Design review of a minibinder against a Sunxiuqinia cupin domain-containing protein

The target was a cupin domain-containing protein from Sunxiuqinia, and the sequence used may be just one domain of it.

Target sequence: MKKLFLVIAIAIFLSGCTKAQEIAKVEKTVIVQGTKTWDGTILPLYPQGQPEVTLVKFTIPPHTKLEWHKHTVINVGYMLKGSLSVISEHGDELILNEGDPIIELVNTSHYGENKTDAPVEIMVFYAGVKNEPFTILNED

Starting minibinder: QSQLTPAMEEYLRRQARIVNRRIERLQREAAASGGSGETPEEIRERYLNLMRYFFTDEELEHIVPFMDQ

Co-folded model of the target and the binder:
Amino acid sequence: MKKLFLVIAIAIFLSGCTKAQEIAKVEKTVIVQGTKTWDGTILPLYPQGQPEVTLVKFTIPPHTKLEWHKHTVINVGYMLKGSLSVISEHGDELILNEGDPIIELVNTSHYGENKTDAPVEIMVFYAGVKNEPFTILNED
Amino acid sequence: QSQLTPAMEEYLRRQARIVNRRIERLQREAAASGGSGETPEEIRERYLNLMRYFFTDEELEHIVPFMDQ
């Protein structure tokens, strides 16, 4: 006995040609916005003088502890790669992972440490004043 | 061709004193432990490389000569 099952399979192939066109849209994602540094301290006012902005990319090798220092200007970071620990003079610790922002401490001593086996990459923006230093090593 | 202001020069001289004291301390500590496998110059170079986090290359070009004064 031969049963012919060939007749029903043809109707499935006619869909999909009229997809609604998707309209590409501009997307905005706020990564960080605030008036306070990561320890809750209110940011200082913008300084007077000729602005000089700086954008830096830091690469911090594995198992690297940076020296105690402070910044004198508003600065904001964005983690590109790895995991960075930031420790303040008050004993607060912040752990930054890839994609995390930081509104960094101003006039409060801190240090960063890469405790991991992988390099850290972080981008940092400094809102400085021309001819004025904005990073100061702690004195002994 | 930037020329240092007096305020910037004083800042860099102060940083140079700090950096030099820390290098000398690291070198003394290595000597006291019977040699860490680094020469004094290797210790200096490693520490100056760490200082690139805090100083631009231009600033370091000023700091290094001040350390020898």

Every structure and binding effect described here was computed, and none was measured.

The first variant combined Y53L and F54W in the binder's second helix, and ranked far worse than the starting design. Originally, Y53 lay against the target's F58 and L66, and F54 against its E67, H69, T135 and L137. The variant could not be placed reliably on the target. Leucine may have covered too little surface, or tryptophan may have been too bulky, but the effects could not be separated. The starting design remained the running best.

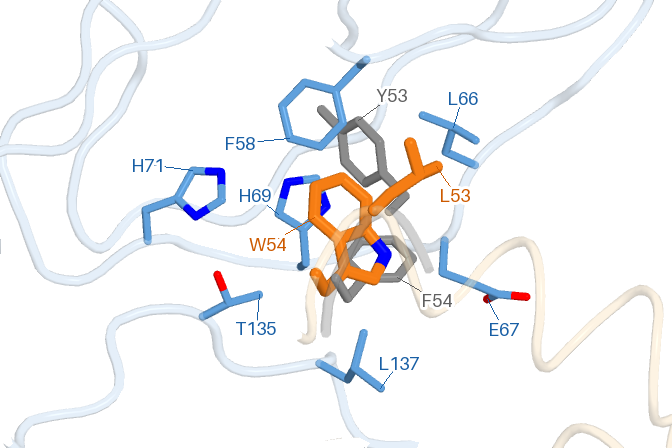
Binder edits Y53L and F54W near target F58, L66, E67, H69 and L137, with old side chains gray, new ones orange and target residues blue. Throughout, dashed lines are the polar contacts of just the one model drawn; only those that persist from model to model count as bonds in the text.

At the same positions, Y53F with F54H was predicted to strengthen binding. F53 kept the contacts with target F58 and L66 and also reached I60, a hydrophobic patch that plausibly suits a ring without a hydroxyl. H54 stayed against target E67, H69 and L137, gave up T135, and made a hydrogen bond to the backbone of E67, which phenylalanine's side chain cannot do. Binder M8 also gained contact with target N131 and E132. Either edit could have driven the gain, and both were carried into the new running best.

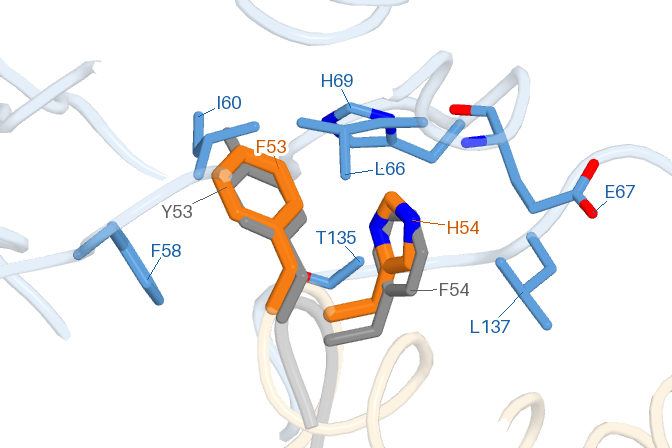
Binder edits Y53F and F54H among target F58, I60, L66, E67, H69 and L137.

Pairing E24R in the first helix with M51H in the second was predicted to weaken binding sharply. E24 had made no lasting contact with the target, and M51 had only grazed its E67 and L137. The variant had no dependable bound arrangement to show which edit was responsible, and it was dropped.

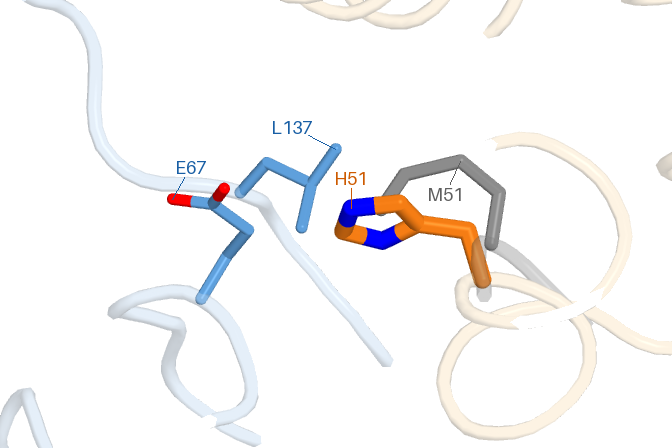
Binder edit M51H beside target E67 and L137.

M51H alone also ranked far worse than the running best, again without a trustworthy placement. This edit was therefore damaging even without E24R. The light contacts of M51 hardly explained so large an effect, though a rigid, polar ring may fit poorly where a flexible, nonpolar chain had been.

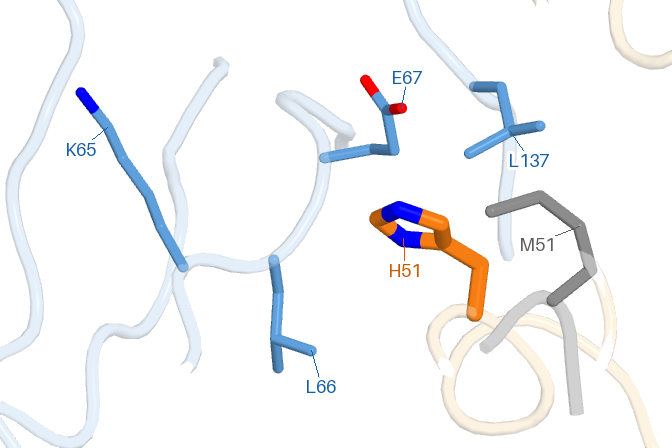
Binder edit M51H with target K65, L66, E67 and L137.

R21K, in the first helix, was predicted to be neutral. In the running best, the arginine only brushed the target's E139 and D140, and the lysine brushed D140 alone. Exchanging positive side chains at so marginal a contact apparently mattered little, and R21 stayed.

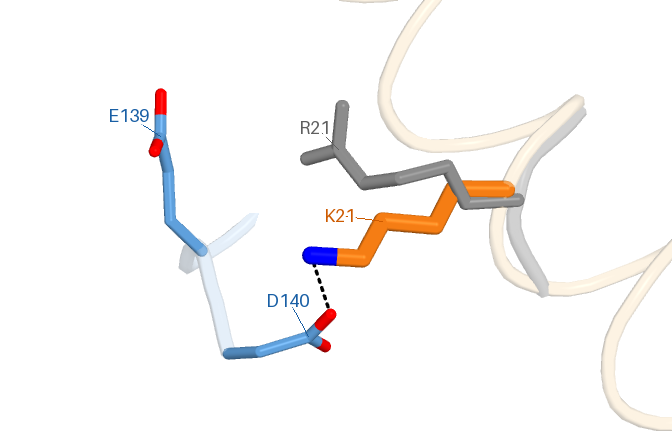
Binder edit R21K near target E139 and D140.

With N20A, also in the first helix, predicted affinity increased. Neither asparagine nor alanine made a steady contact with the target, so the interface did not explain the result. Alanine favors helices more than asparagine does and may have steadied this one. The edit joined the running best.

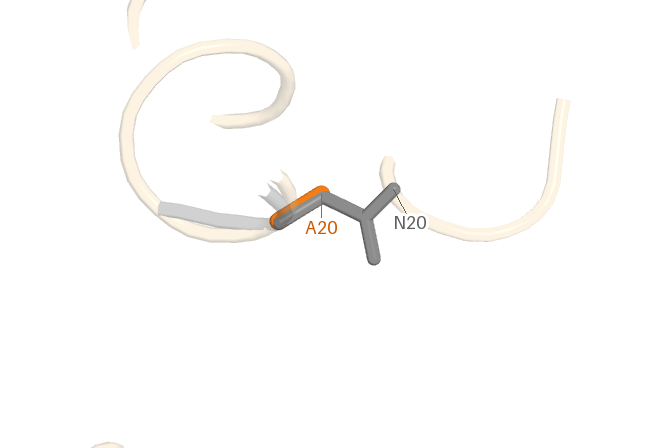
Binder edit N20A, with no target residue close enough to be drawn.

R25Y in the first helix and E59A in the third together left the ranking about the same. R25 had formed a salt bridge with target D140 and E59 had skimmed target P133, whereas neither replacement held a contact. Binder R22 also lost its hydrogen bond to the backbone of target N138, while binder T56 came against target F134. The R25 salt bridge thus seemed dispensable, unless other changes offset its loss. Neither edit was kept.

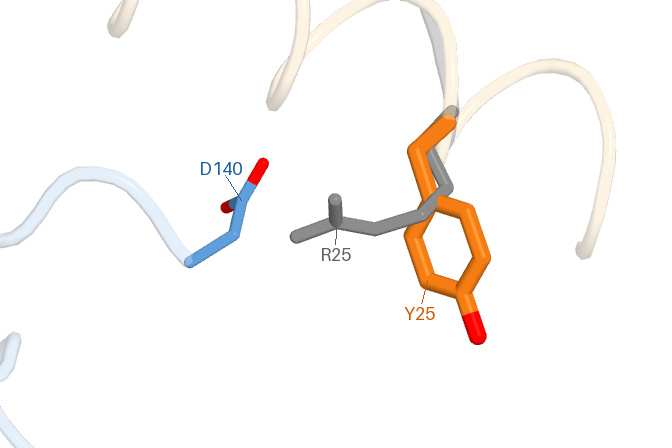
Binder edit R25Y near target D140.

The modelled interaction got weaker with R14Y and F53M. In the first helix, R14 had formed a salt bridge with target E139, and Y14 instead rested against that residue and hydrogen-bonded to it. M53 still reached target F58, I60 and L66, but binder L50 lost its contact with L66. Losing either the charge pair or the flat ring could have been the cost, and the variant was set aside.

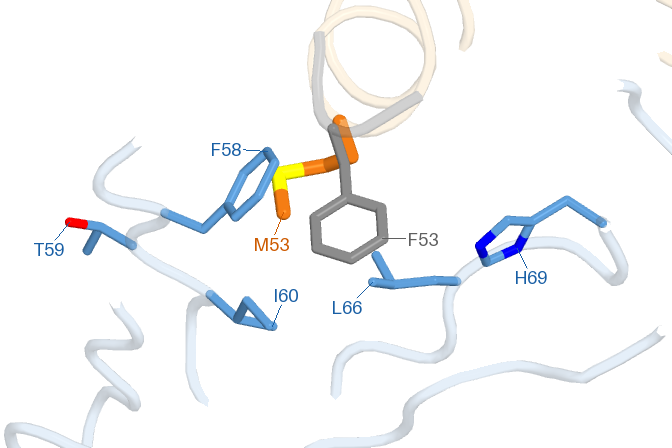
Binder edit F53M near target F58, I60, L66 and H69.

M51H, now on the running best that carried N20A, was predicted to be deleterious. This time the complex could be modelled, with histidine pressed against target E67 and L137, which methionine had only grazed. Closer contact brought no benefit, perhaps because it put a polar ring against leucine. M51 was retained.

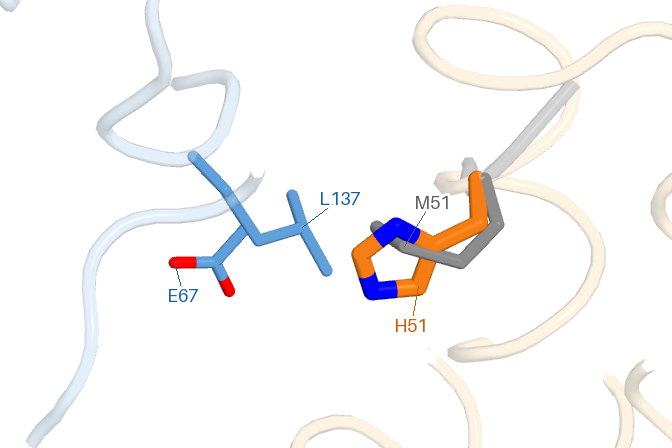
Binder edit M51H next to target E67 and L137.

The single edit F53I ranked worse. Isoleucine kept target F58 and L66 but no longer reached I60. Binder H54 gained target T135 while losing its contact with E67, including the backbone hydrogen bond, and binder L50 came away from target L66. A shorter, branched side chain seemed both to fill the patch less well and to unsettle its neighbors, so F53 stayed.

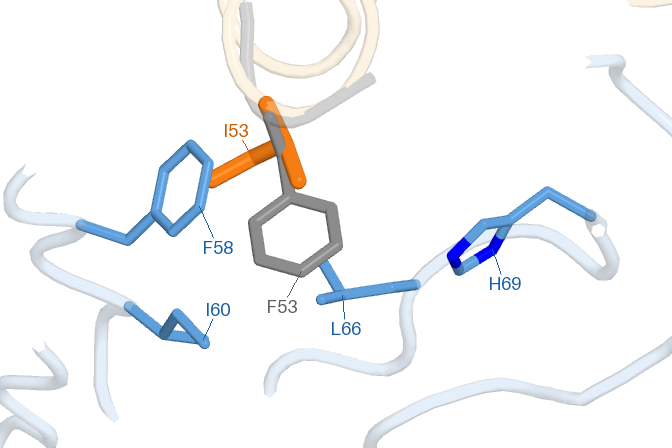
Binder edit F53I facing target F58, I60, L66 and H69.

Combining Q15Y in the first helix with the reversion F53Y caused a large fall in predicted affinity. Q15 had hydrogen-bonded to the backbone of target L137, and F53 had covered the target's hydrophobic patch. No reliable complex emerged, and the pair was discarded. Since the starting design had accommodated Y53, suspicion fell more on Q15Y, although this variant did not isolate it.

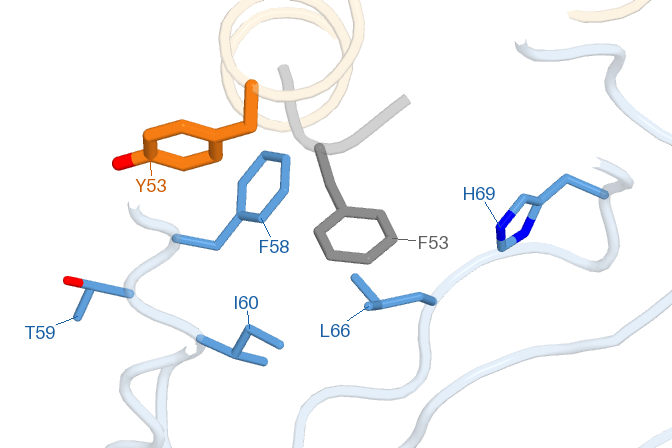
Binder edit F53Y near target F58, I60 and L66, with the variant laid onto the earlier design's pose.

R14I with Y47F ranked far worse. The edits removed the charge that had paired with target E139 and, in the second helix, the hydroxyl of a tyrosine that had leaned on and hydrogen-bonded to target E67. The variant's position on the target was uncertain. Stripping polar partners from these acidic residues was a plausible cause, with the share of each edit unknown, and neither was kept.

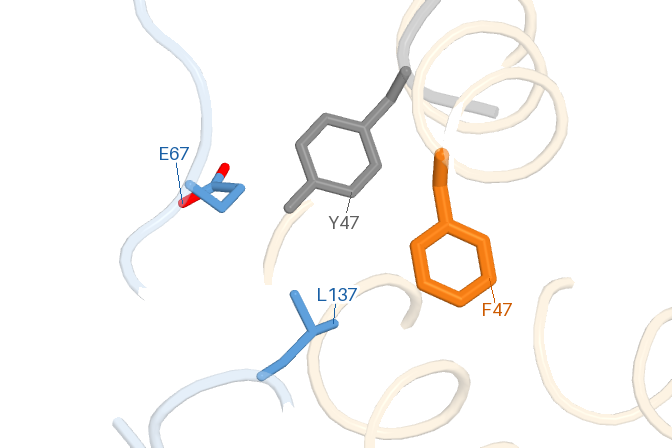
Binder edit Y47F near target E67 and L137, with the variant laid onto the earlier design's pose.

V19S and R22D, both in the first helix, were together predicted to be strongly deleterious. V19 had made only faint contact with target L137, but R22 had formed salt bridges with target E67 and D140 and a hydrogen bond to the backbone of N138. The variant found no credible placement and was dropped. An aspartate between acidic residues would be expected to repel them, though the serine may have contributed too.

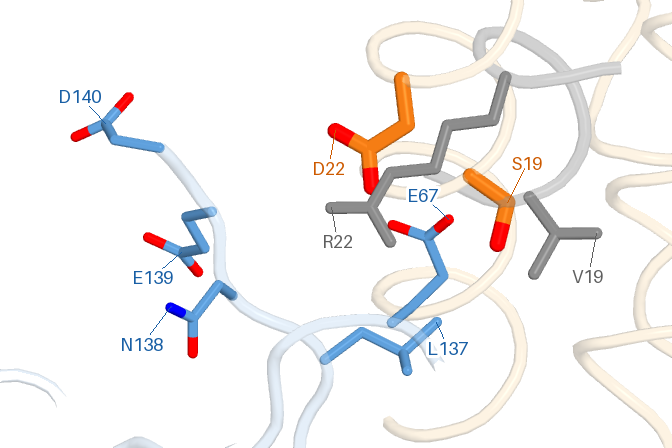
Binder edits V19S and R22D near target E67, L137, N138, E139 and D140.

With R22K and M51Y, the modelled interaction became much weaker. Lysine kept the salt bridge to target E67 but lost D140 and the N138 backbone, suggesting that charge alone could not replace arginine's broad, branched tip. Y51 settled against target E67 and L137, while binder Y47 stopped resting against E67, possibly crowded by the new ring. Either edit could have been costly, and the running best was unchanged.

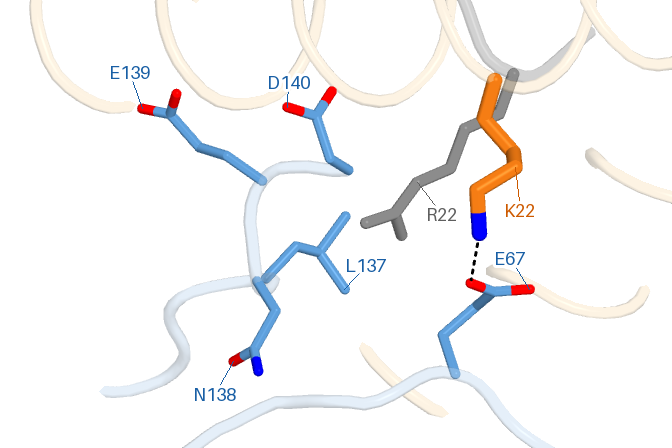
Binder edit R22K near target E67, N138 and D140.

F55M, in the loop after the second helix, was predicted to be beneficial. Methionine touched target L137 as phenylalanine had, and the differences lay around it. Binder Y11, M51 and H54 gained contact with target I136, L137 and L66, respectively. Meanwhile, binder Q15 lost its hydrogen bond to the L137 backbone, and binder I18 lost contact with that residue. The more flexible side chain may have let the interface settle differently, and this variant became the running best.

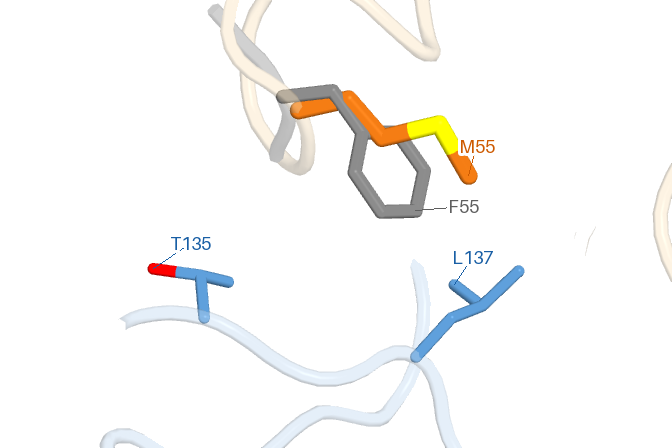
Binder edit F55M beside target T135 and L137.

On this new background, M51H was predicted to weaken binding greatly. M51 now sat against target L137, and with histidine there the binder had no convincing placement. The result again suggested that this position suited a flexible, nonpolar chain better than a ring, and methionine stayed.

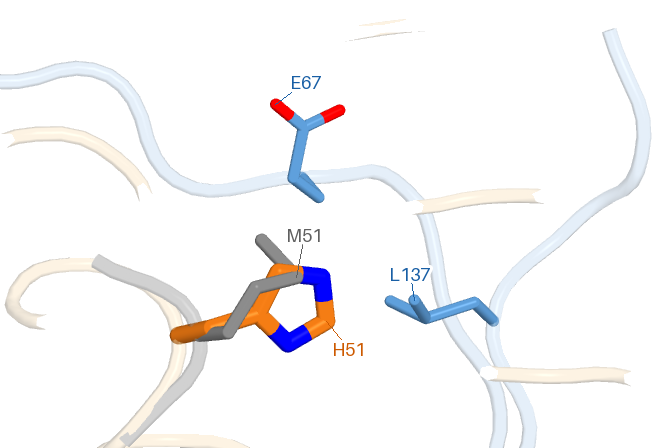
Binder edit M51H alongside target E67 and L137.

R14Y together with the loop edit T56M ranked better. R14 had by then no steady target contact, whereas Y14 lay against target I136 and E139 and hydrogen-bonded to the backbone of L137. M56 kept threonine's contact with target F134 and extended to the target's T54. Binder Q15 came against target L137 and hydrogen-bonded to the backbones of T135 and L137, while binder H54 lost target L66. Unlike in its pairing with F53M, R14Y here had no salt bridge to give up, which may have helped. Neither edit could take sole credit, and both entered the running best.

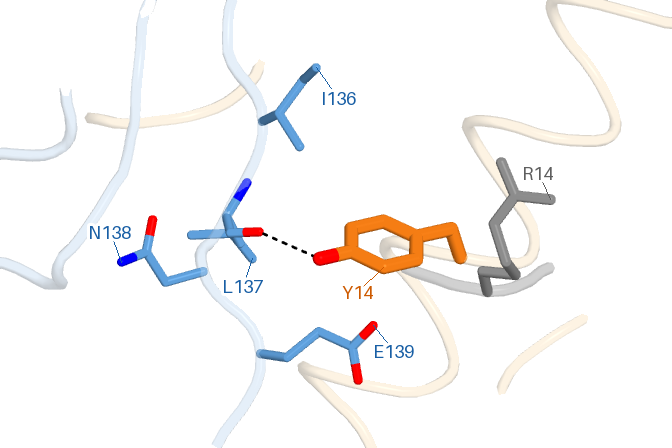
Binder edit R14Y near target I136, L137, N138 and E139.

With Q15Y alone, predicted affinity decreased steeply. Like glutamine, tyrosine hydrogen-bonded to the backbones of target T135 and L137 and touched L137, and it also reached I136. Binder Y11 lost its own contact with I136, while binder L50 regained target L66. These shifts did not explain the size of the drop, although the larger ring may have crowded the strand. Q15 was retained.

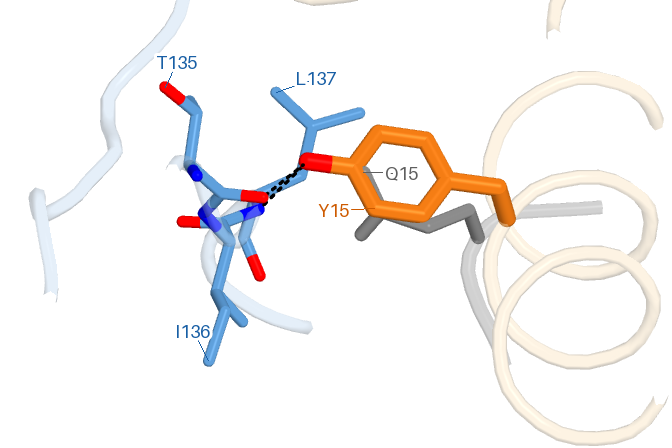
Binder edit Q15Y against target T135, I136 and L137.

The best design overall was therefore the one carrying R14Y, N20A, Y53F, F54H, F55M and T56M. It ranked far better than the starting design, and its interface was predicted with confidence.

Final minibinder: QSQLTPAMEEYLRYQARIVARRIERLQREAAASGGSGETPEEIRERYLNLMRFHMMDEELEHIVPFMDQ

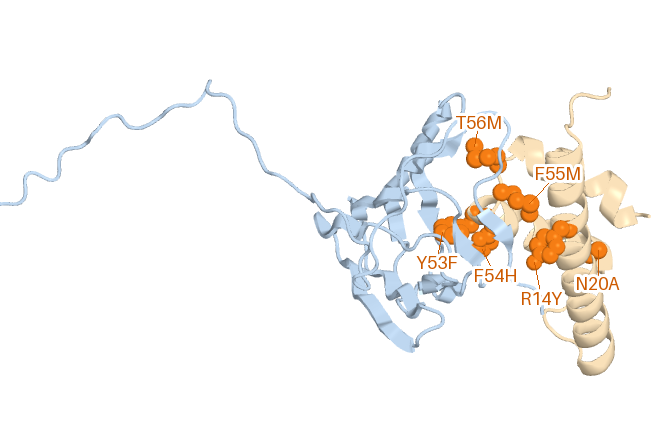
The whole final complex, with the target pale blue, the binder pale orange and side chains that differ from the start as orange spheres.

Overall, the predictions favored a first helix that followed the target's strand from T135 to L137, with binder Y11, Y14 and Q15 hydrogen-bonding to its backbone. Binder M8 covered target N131 to P133, and binder I18 met target L137 and E139. The target's acidic E67 and D140 were best served by arginine at binder position 22, with Y47 also bonding to E67, while positions 21 and 25 appeared more tolerant. The hydrophobic patch of target F58, I60 and L66 favored phenylalanine at binder position 53, next to a histidine at 54 that could reach the E67 backbone. Methionine suited positions 51 and 55 and was part of a favorable pair at 56, and alanine was preferred to asparagine at 20, away from the interface.

The clearest things to avoid, according to the predictions, were histidine at binder position 51, tyrosine at 15 and isoleucine at 53. Replacing R22, removing the Y47 hydroxyl, putting tyrosine at 51, leucine or methionine at 53, or tryptophan at 54 also looked unfavorable, although each was seen only alongside another edit.